Tuning a helical minibinder against a protein kinase

The starting design is a 93-residue minibinder with three helices, the second of which lies against its target, a vertebrate non-specific serine/threonine protein kinase.

Starting design: SEKEAKEELFRNAIRIGKSQLRIYRTGEASKNPVPLAMLIFVVALAIIFLMLIVYASENEEIYKEAKKVLKETKKALKELKKADKELEKALAQ

Target: MVMADGPRHLQRGPVRVGFYDIEGTLGKGNFAVVKLARHRITKTEVAIKIIDKSQLDAVNLEKIYREVQIMKLLDHPHIIKLYQVMETKSMLYLVTEYAKNGEIFDYLANHGRLNESEARRKFWQILSAVDYCHGRKVVHRDLKAENLLLDNNMNIKIAGFLFLFLFLPQEKHFLFFPFFFFFKF

In silico complex, binder last:
Amino acid sequence: MVMADGPRHLQRGPVRVGFYDIEGTLGKGNFAVVKLARHRITKTEVAIKIIDKSQLDAVNLEKIYREVQIMKLLDHPHIIKLYQVMETKSMLYLVTEYAKNGEIFDYLANHGRLNESEARRKFWQILSAVDYCHGRKVVHRDLKAENLLLDNNMNIKIAGFLFLFLFLPQEKHFLFFPFFFFFKF
Amino acid sequence: SEKEAKEELFRNAIRIGKSQLRIYRTGEASKNPVPLAMLIFVVALAIIFLMLIVYASENEEIYKEAKKVLKETKKALKELKKADKELEKALAQ
């Protein structure tokens, strides 16, 4: 029985994932941890979501793979971009865009309220992303305040992996009806 | 006035959402689960919009009404999500 391997512990831990150097922890969930990382060459900051596949049943694992495939299709300035997927036997690594200023409503709680122009701008950025997804027959099934992030320029980035394909094009008329009233303010 | 127009817009949006919830509760849309999923998405987006207004409002009257409507809308979303889960069970047999 090997108790403690001193040299192994000094070498242990994910200092690097692919071409990315780990710089810190952004958050933890039940089966996942999110790390801040930086590309070794370009110095680009990213978030890496590390999922422990061994703790997931087959149904949840299949759901995660499906959601990853949807994220690969999405490319919009106001949706968190999935850059790269890396996988080992036990771990899934999702390399994504990093939204440096975090959740918008946490930011606002610490920095005061928006003026109306800024609020309207945020709303339009969200609607732009929603319209993009709807045109591709995708809807965010877990849209909530915690999934609205802010990048370094204070622009909205929508996060979250829980997407649902829409069926037929005729359903998109329901999506725009309530928003017609909001455009008038 | 601009204040009155904003209030009317909010009341209309909530009225429409409640009407659509009533339609789904009566089973008129229960044969196609996609419409319920879209209503859930629209209500969730409305909640986000209301939160933006709460954080942007300079008018105490609008702020109080927005918070009241936000609370009611969150309750409606919870009811819609419950109905969606029951529909999934029914379709799975």

Every structure and binding effect here is computed rather than measured. Residues belong to the binder unless marked as the target's.

Along helix 2, F41, L45, I48, L52 and Y55 cover a largely hydrophobic surface that includes target F105, F123, V130 and L143. Helix 1 leans on the target's C-terminal phenylalanines, and salt bridges link K6 to target E116 and E88 to target R141. Each step mutates the incumbent, the best design so far, and is judged against it.

Step 1. Is the M38V, F49G, E58Q variant predicted to weaken or strengthen association with the target?

Result: Weakens it. M38 meets target L166 and F49 meets target F123 and F182, while loop residue E58 has no stable partner. The variant cannot be placed reliably, perhaps because the smaller side chains give up hydrophobic contact.

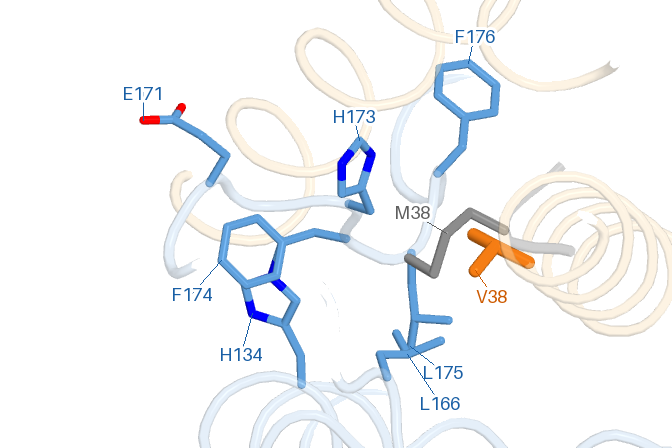
M38V near target L166 and F174, with the old side chain gray, the new one orange and target residues blue. The close-ups each come from a single predicted structure, whose polar contacts are dashed; some don't hold up in repeat predictions, and the text doesn't count them.

Step 2. Could you tell me whether K6E, L9V and A56L improve predicted affinity?

Result: No, it drops sharply, and the pose becomes uncertain. K6E reverses a charge paired with target E116, L9V shortens a contact with target F182 and F185, and A56L adds bulk against target L114. Any of these could be responsible.

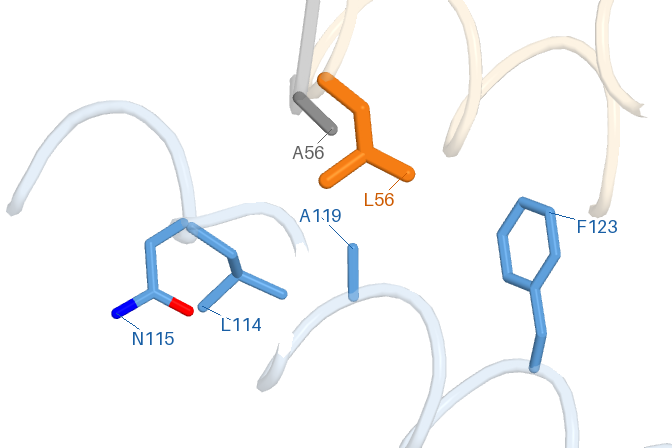
A56L near target L114, A119 and F123.

Step 3. Could you advise me whether L45K and E88K weaken or strengthen the modelled grip?

Result: They weaken it greatly, leaving no dependable pose. One lysine replaces a leucine lying against target L143 and F179, and the other replaces the partner of target R141. Charge burial and repulsion are plausible costs.

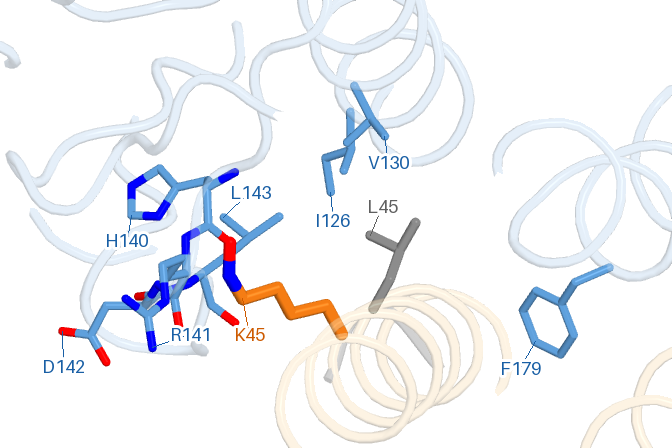
L45K near target V130, L143 and F179.

Step 4. What consequence does D84Q have for predicted binding?

Result: Binding becomes stronger, and D84Q is carried forward. On helix 3, D84 only grazes target R141, and Q84 has no lasting contact. The binder shifts and V42 leaves target L175, but these contacts do not explain the gain.

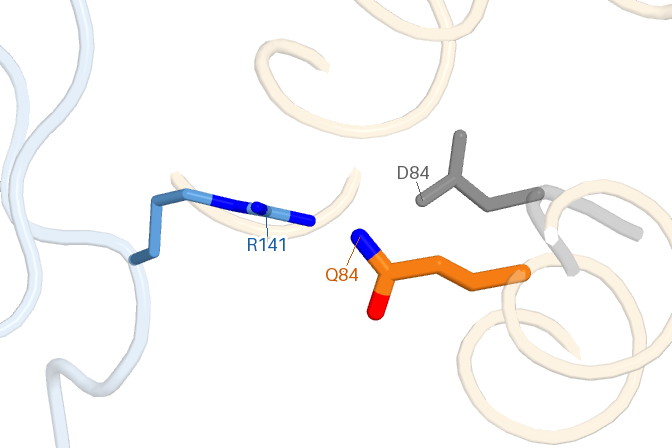
D84Q beside target R141.

Step 5. Is the F41R, L45A variant expected to weaken or strengthen association?

Result: Weakens it greatly. F41 nestles among target V130, H134, V139, H140 and L143, and L45 also touches that leucine. A charge and a truncation probably suit this largely nonpolar patch poorly, and no reliable pose emerges.

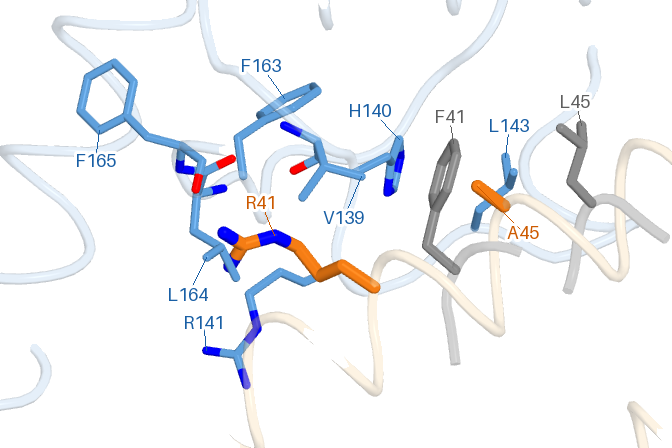
F41R and L45A near target V139, H140 and L143, with the variant laid onto the earlier pose.

Step 6. Do V42L and S57R improve computed affinity?

Result: No, it falls steeply, and the binder's placement is unclear. V42 has no stable contact in the incumbent, while loop residue S57 forms a backbone hydrogen bond with target R113. Repulsion between arginines is possible, though neither mutation is tested alone.

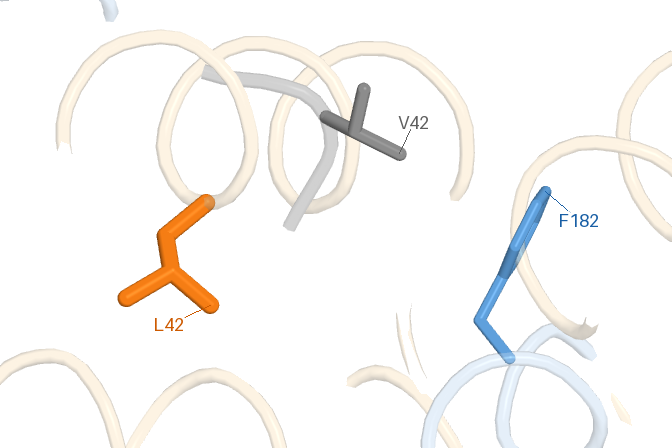
V42L near target F182, with the variant laid onto the earlier pose.

Step 7. Does T73S weaken or strengthen the predicted grip?

Result: Weakens it greatly. Neither side chain at this helix 3 position holds the target. As the binder moves, F41 loses target H140, F49 loses target I126 and L9 gains target F182. The effect seems indirect, and its size is unexplained.

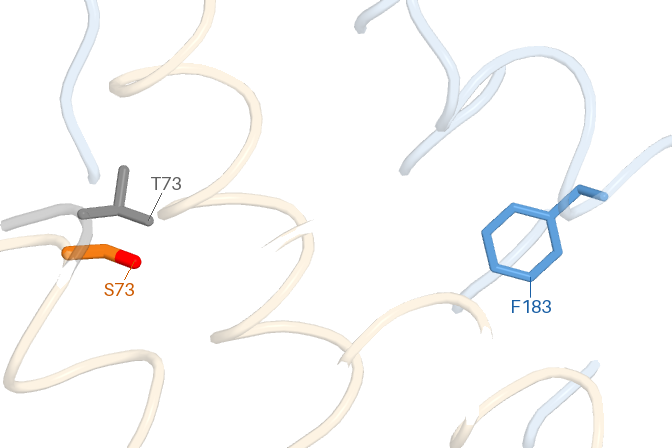
T73S with target F183.

Step 8. What consequence do A37Y, Y55L and Y63Q have for modelled binding?

Result: Binding becomes weaker. In a shifted pose, Y37 reaches target V139 and R141, and position 63 still just brushes target R113. L55 keeps target F105 and L108 but lacks Y55's backbone hydrogen bond to target L114, and S57 loses its bond to target R113. Releasing this target loop may outweigh the added packing.

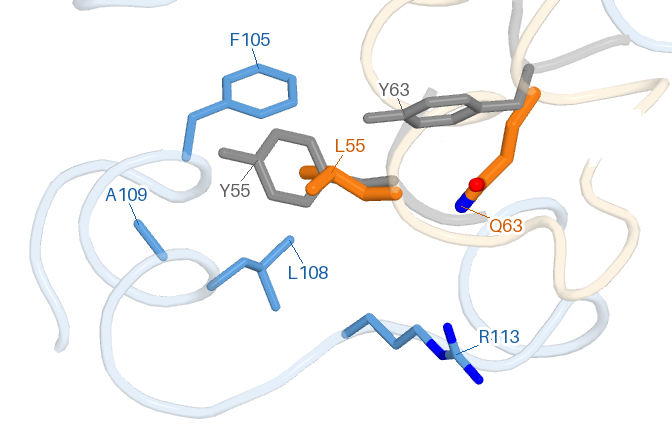
Y55L and Y63Q near target F105, L108 and R113.

Step 9. Is the I16K, F49R variant predicted to weaken or strengthen association?

Result: Strengthens it, and both mutations join the incumbent. Position 16 goes from no stable contact to skimming target F181. Position 49 keeps target F123 and trades target I126 and F179 for F183 and F185, aromatic rings that may welcome arginine's flat, charged tip. The binder also resettles, bringing F10, L45 and I48 against target E116, L127 and F123, respectively.

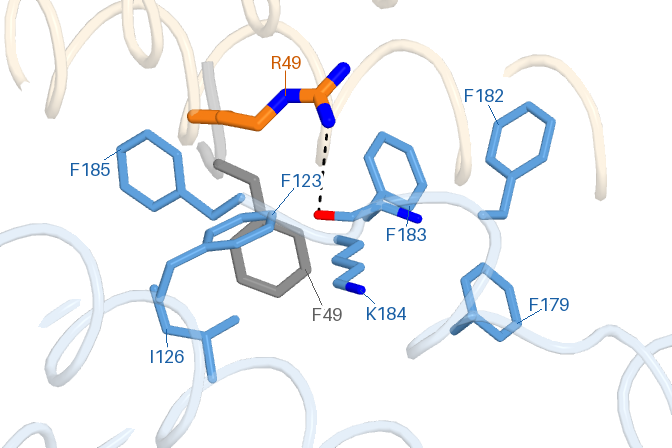
F49R near target F123, F183 and F185.

Step 10. Could you tell me whether I48V and L52Y improve predicted affinity?

Result: No, it drops sharply, and no trustworthy pose remains. I48 fits against target F123, L143, K144 and L148, and L52 against target F105, K122 and F123. Valine may leave a gap, while tyrosine may crowd its site.

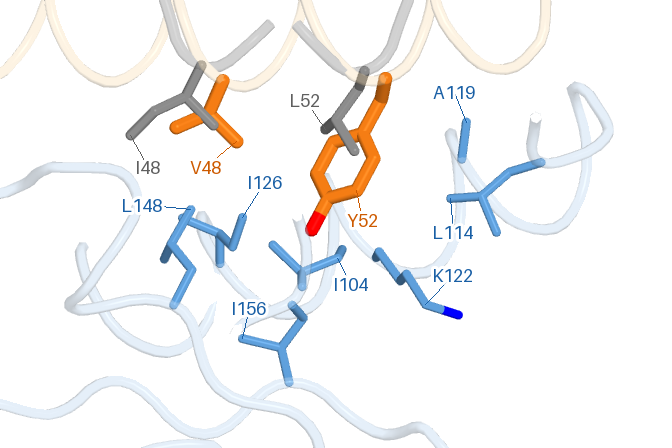
L52Y and I48V near target I104, K122 and L148.

Step 11. Could you advise me whether P35A and K74E weaken or strengthen the modelled grip?

Result: Neither, it is essentially unchanged, and the incumbent stays. A35 gives up proline's contact with target H173, and position 74 has no partner either way. K81 loses a salt bridge to target D142 while V42 gains target F179, so these changes may be minor or may cancel.

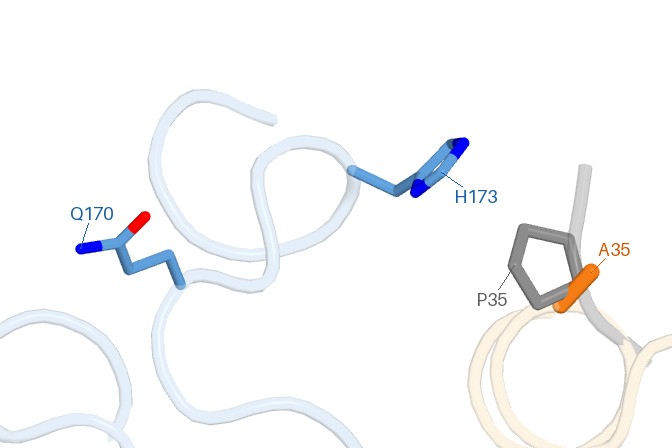
P35A near target Q170 and H173.

Step 12. What consequence do K6N, K16F and V42H have for predicted binding?

Result: Binding becomes stronger, and all three are kept. N6 retains contact with target E116 and adds a hydrogen bond to target R120. F16 loses lysine's faint contact with target F181, and H42 gives up valine's contacts with target F177, F182 and F183. In the shifted pose, E2 hydrogen-bonds to target S117 and K3 forms a salt bridge with target E116. This polar network may account for the gain, although E7 now sits near that same negative charge.

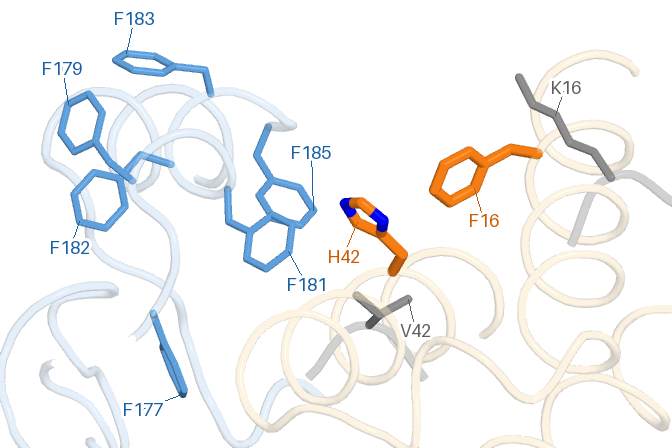
V42H and K16F near target F177, F181 and F182.

Step 13. Is the L45R, I48N variant expected to weaken or strengthen association?

Result: Weakens it greatly. R45 keeps target L143 and exchanges target L127 for V130 and F183. N48 keeps target L148 and hydrogen-bonds to the backbone of target A145, but loses target L143 and K144. The new bond probably cannot repay the cost of burying polar groups.

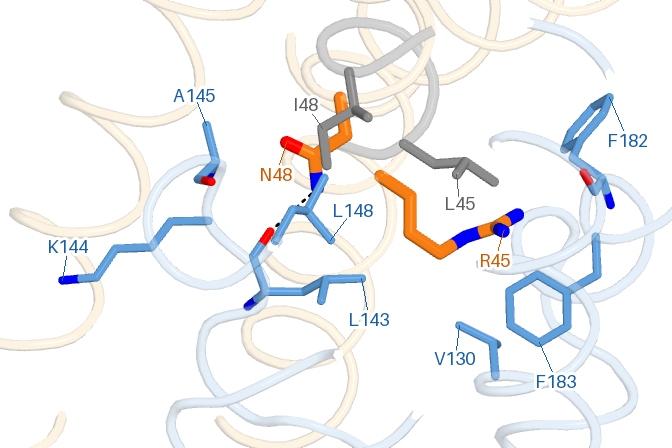
I48N and L45R near target V130, L143 and A145.

Step 14. Do V34I and E88D improve computed affinity?

Result: No, it drops. I34 loses valine's contact with target F177, and D88 lacks the salt bridge to target R141, perhaps because aspartate is too short. L45 gains target F123, but L9 loses it, and E2 and K3 lose their polar links.

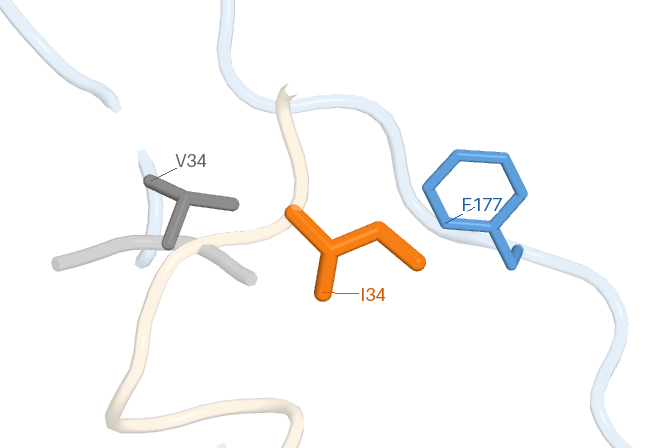
V34I near target F177, with the old binder laid onto the new pose.

Step 15. Do L9S and H42M weaken or strengthen the predicted grip?

Result: They weaken it greatly. L9 rests against target R120 and F123, whereas S9 only grazes target F183 and K184. Position 42 stays unengaged. The binder shifts, and E2, K3 and N6 lose their polar bonds, suggesting that leucine helps seat helix 1.

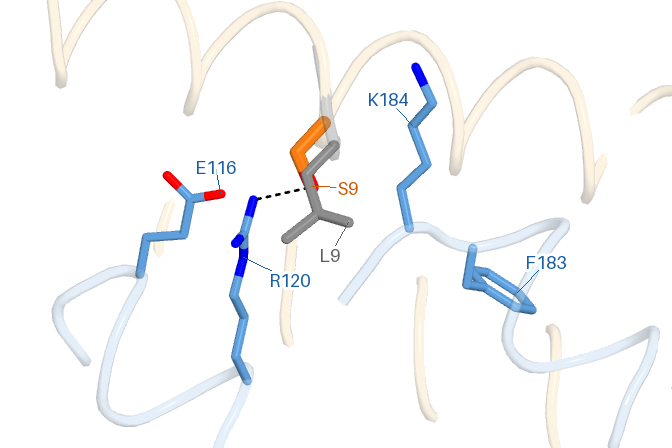
L9S near target R120, F183 and K184, with the old binder laid onto the new pose.

Step 16. What consequence do N6K, R49M and L91H have for modelled binding?

Result: Binding becomes weaker. M49 adds target L127 and F183 to arginine's contact with target F123, while position 91 remains free. K6 touches target E116 and S117 but lacks asparagine's bond to target R120. The polar links of E2 and K3 also vanish and L45 leaves target L127, losses that may outweigh methionine's packing.

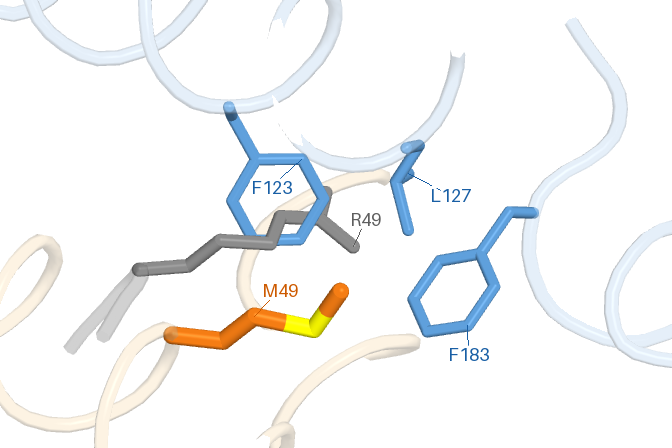
R49M near target F123, L127 and F183.

Step 17. Is the V34F, L52F variant predicted to weaken or strengthen association?

Result: Weakens it greatly. Position 34 moves from target F177 to target E171 and F174. F52 keeps leucine's partners and adds target I104, L114, A119 and I126, yet K3, L9 and F10 all lose contacts. The extra bulk may come at the expense of helix 1.

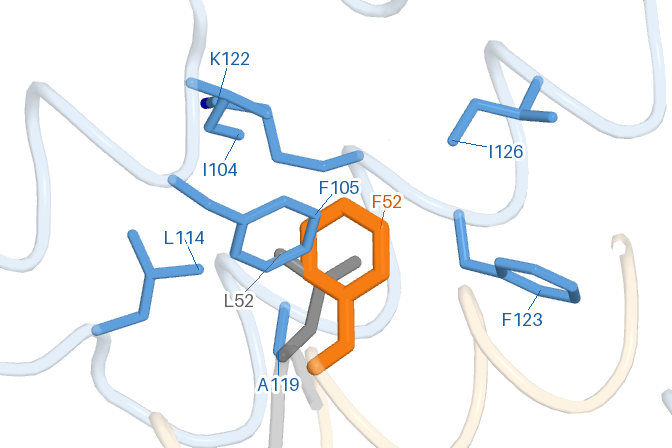
L52F near target F105, K122 and F123.

Step 18. Could you tell me whether Y55E and E88L improve predicted affinity?

Result: No, it falls steeply, and the pose is unresolved. Y55E puts a charge where a ring lies against target F105 and L108, and L88 cannot form glutamate's salt bridge with target R141. Both may contribute.

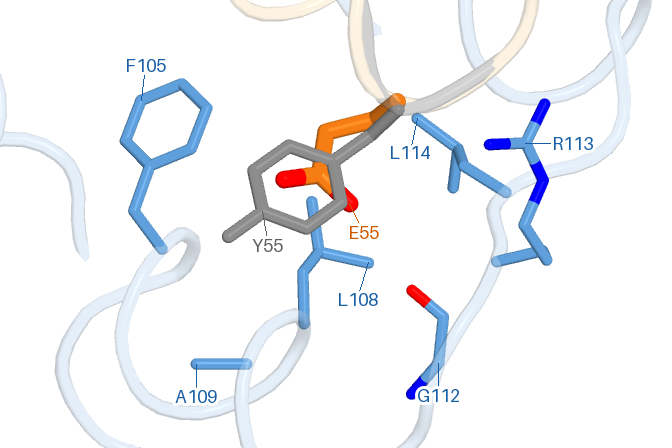
Y55E near target F105, L108 and L114, with the variant laid onto the earlier pose.

The best design is the incumbent from step 12, carrying K6N, I16F, V42H, F49R and D84Q. It is predicted to bind far better than the start, in a confidently modelled pose.

Final design: SEKEANEELFRNAIRFGKSQLRIYRTGEASKNPVPLAMLIFHVALAIIRLMLIVYASENEEIYKEAKKVLKETKKALKELKKAQKELEKALAQ

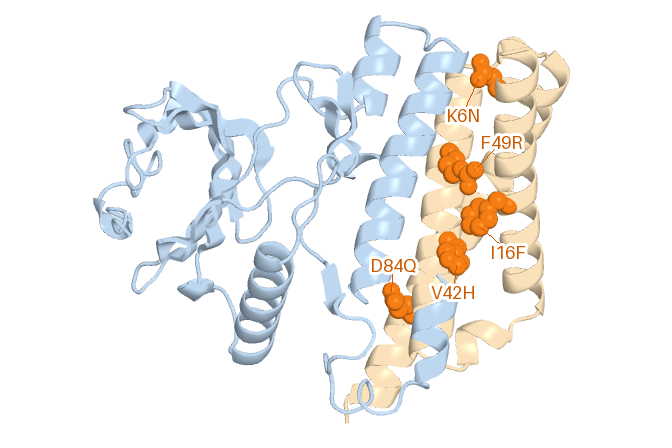
The final complex, with the target pale blue, the binder pale orange and side chains that differ from the start as orange spheres.

For this target, the predictions favor a hydrophobic stripe on helix 2: aromatic F41 by target V130 and V139, aliphatic L45 and I48 at target L143, and L52 and Y55 at target F105. Around it they favor backbone hydrogen bonds to target R113 and L114, a glutamate at 88 reaching target R141, and arginine at 49 beside target F123. On helix 1, they favor leucine at 9, with polar E2, K3 and N6 meeting target S117, E116 and R120. Most mutations come in groups, so these individual preferences are inferences. The predictions argue against charged or smaller residues within the stripe, aromatic bulk at 52, and extra packing that costs the surrounding polar bonds.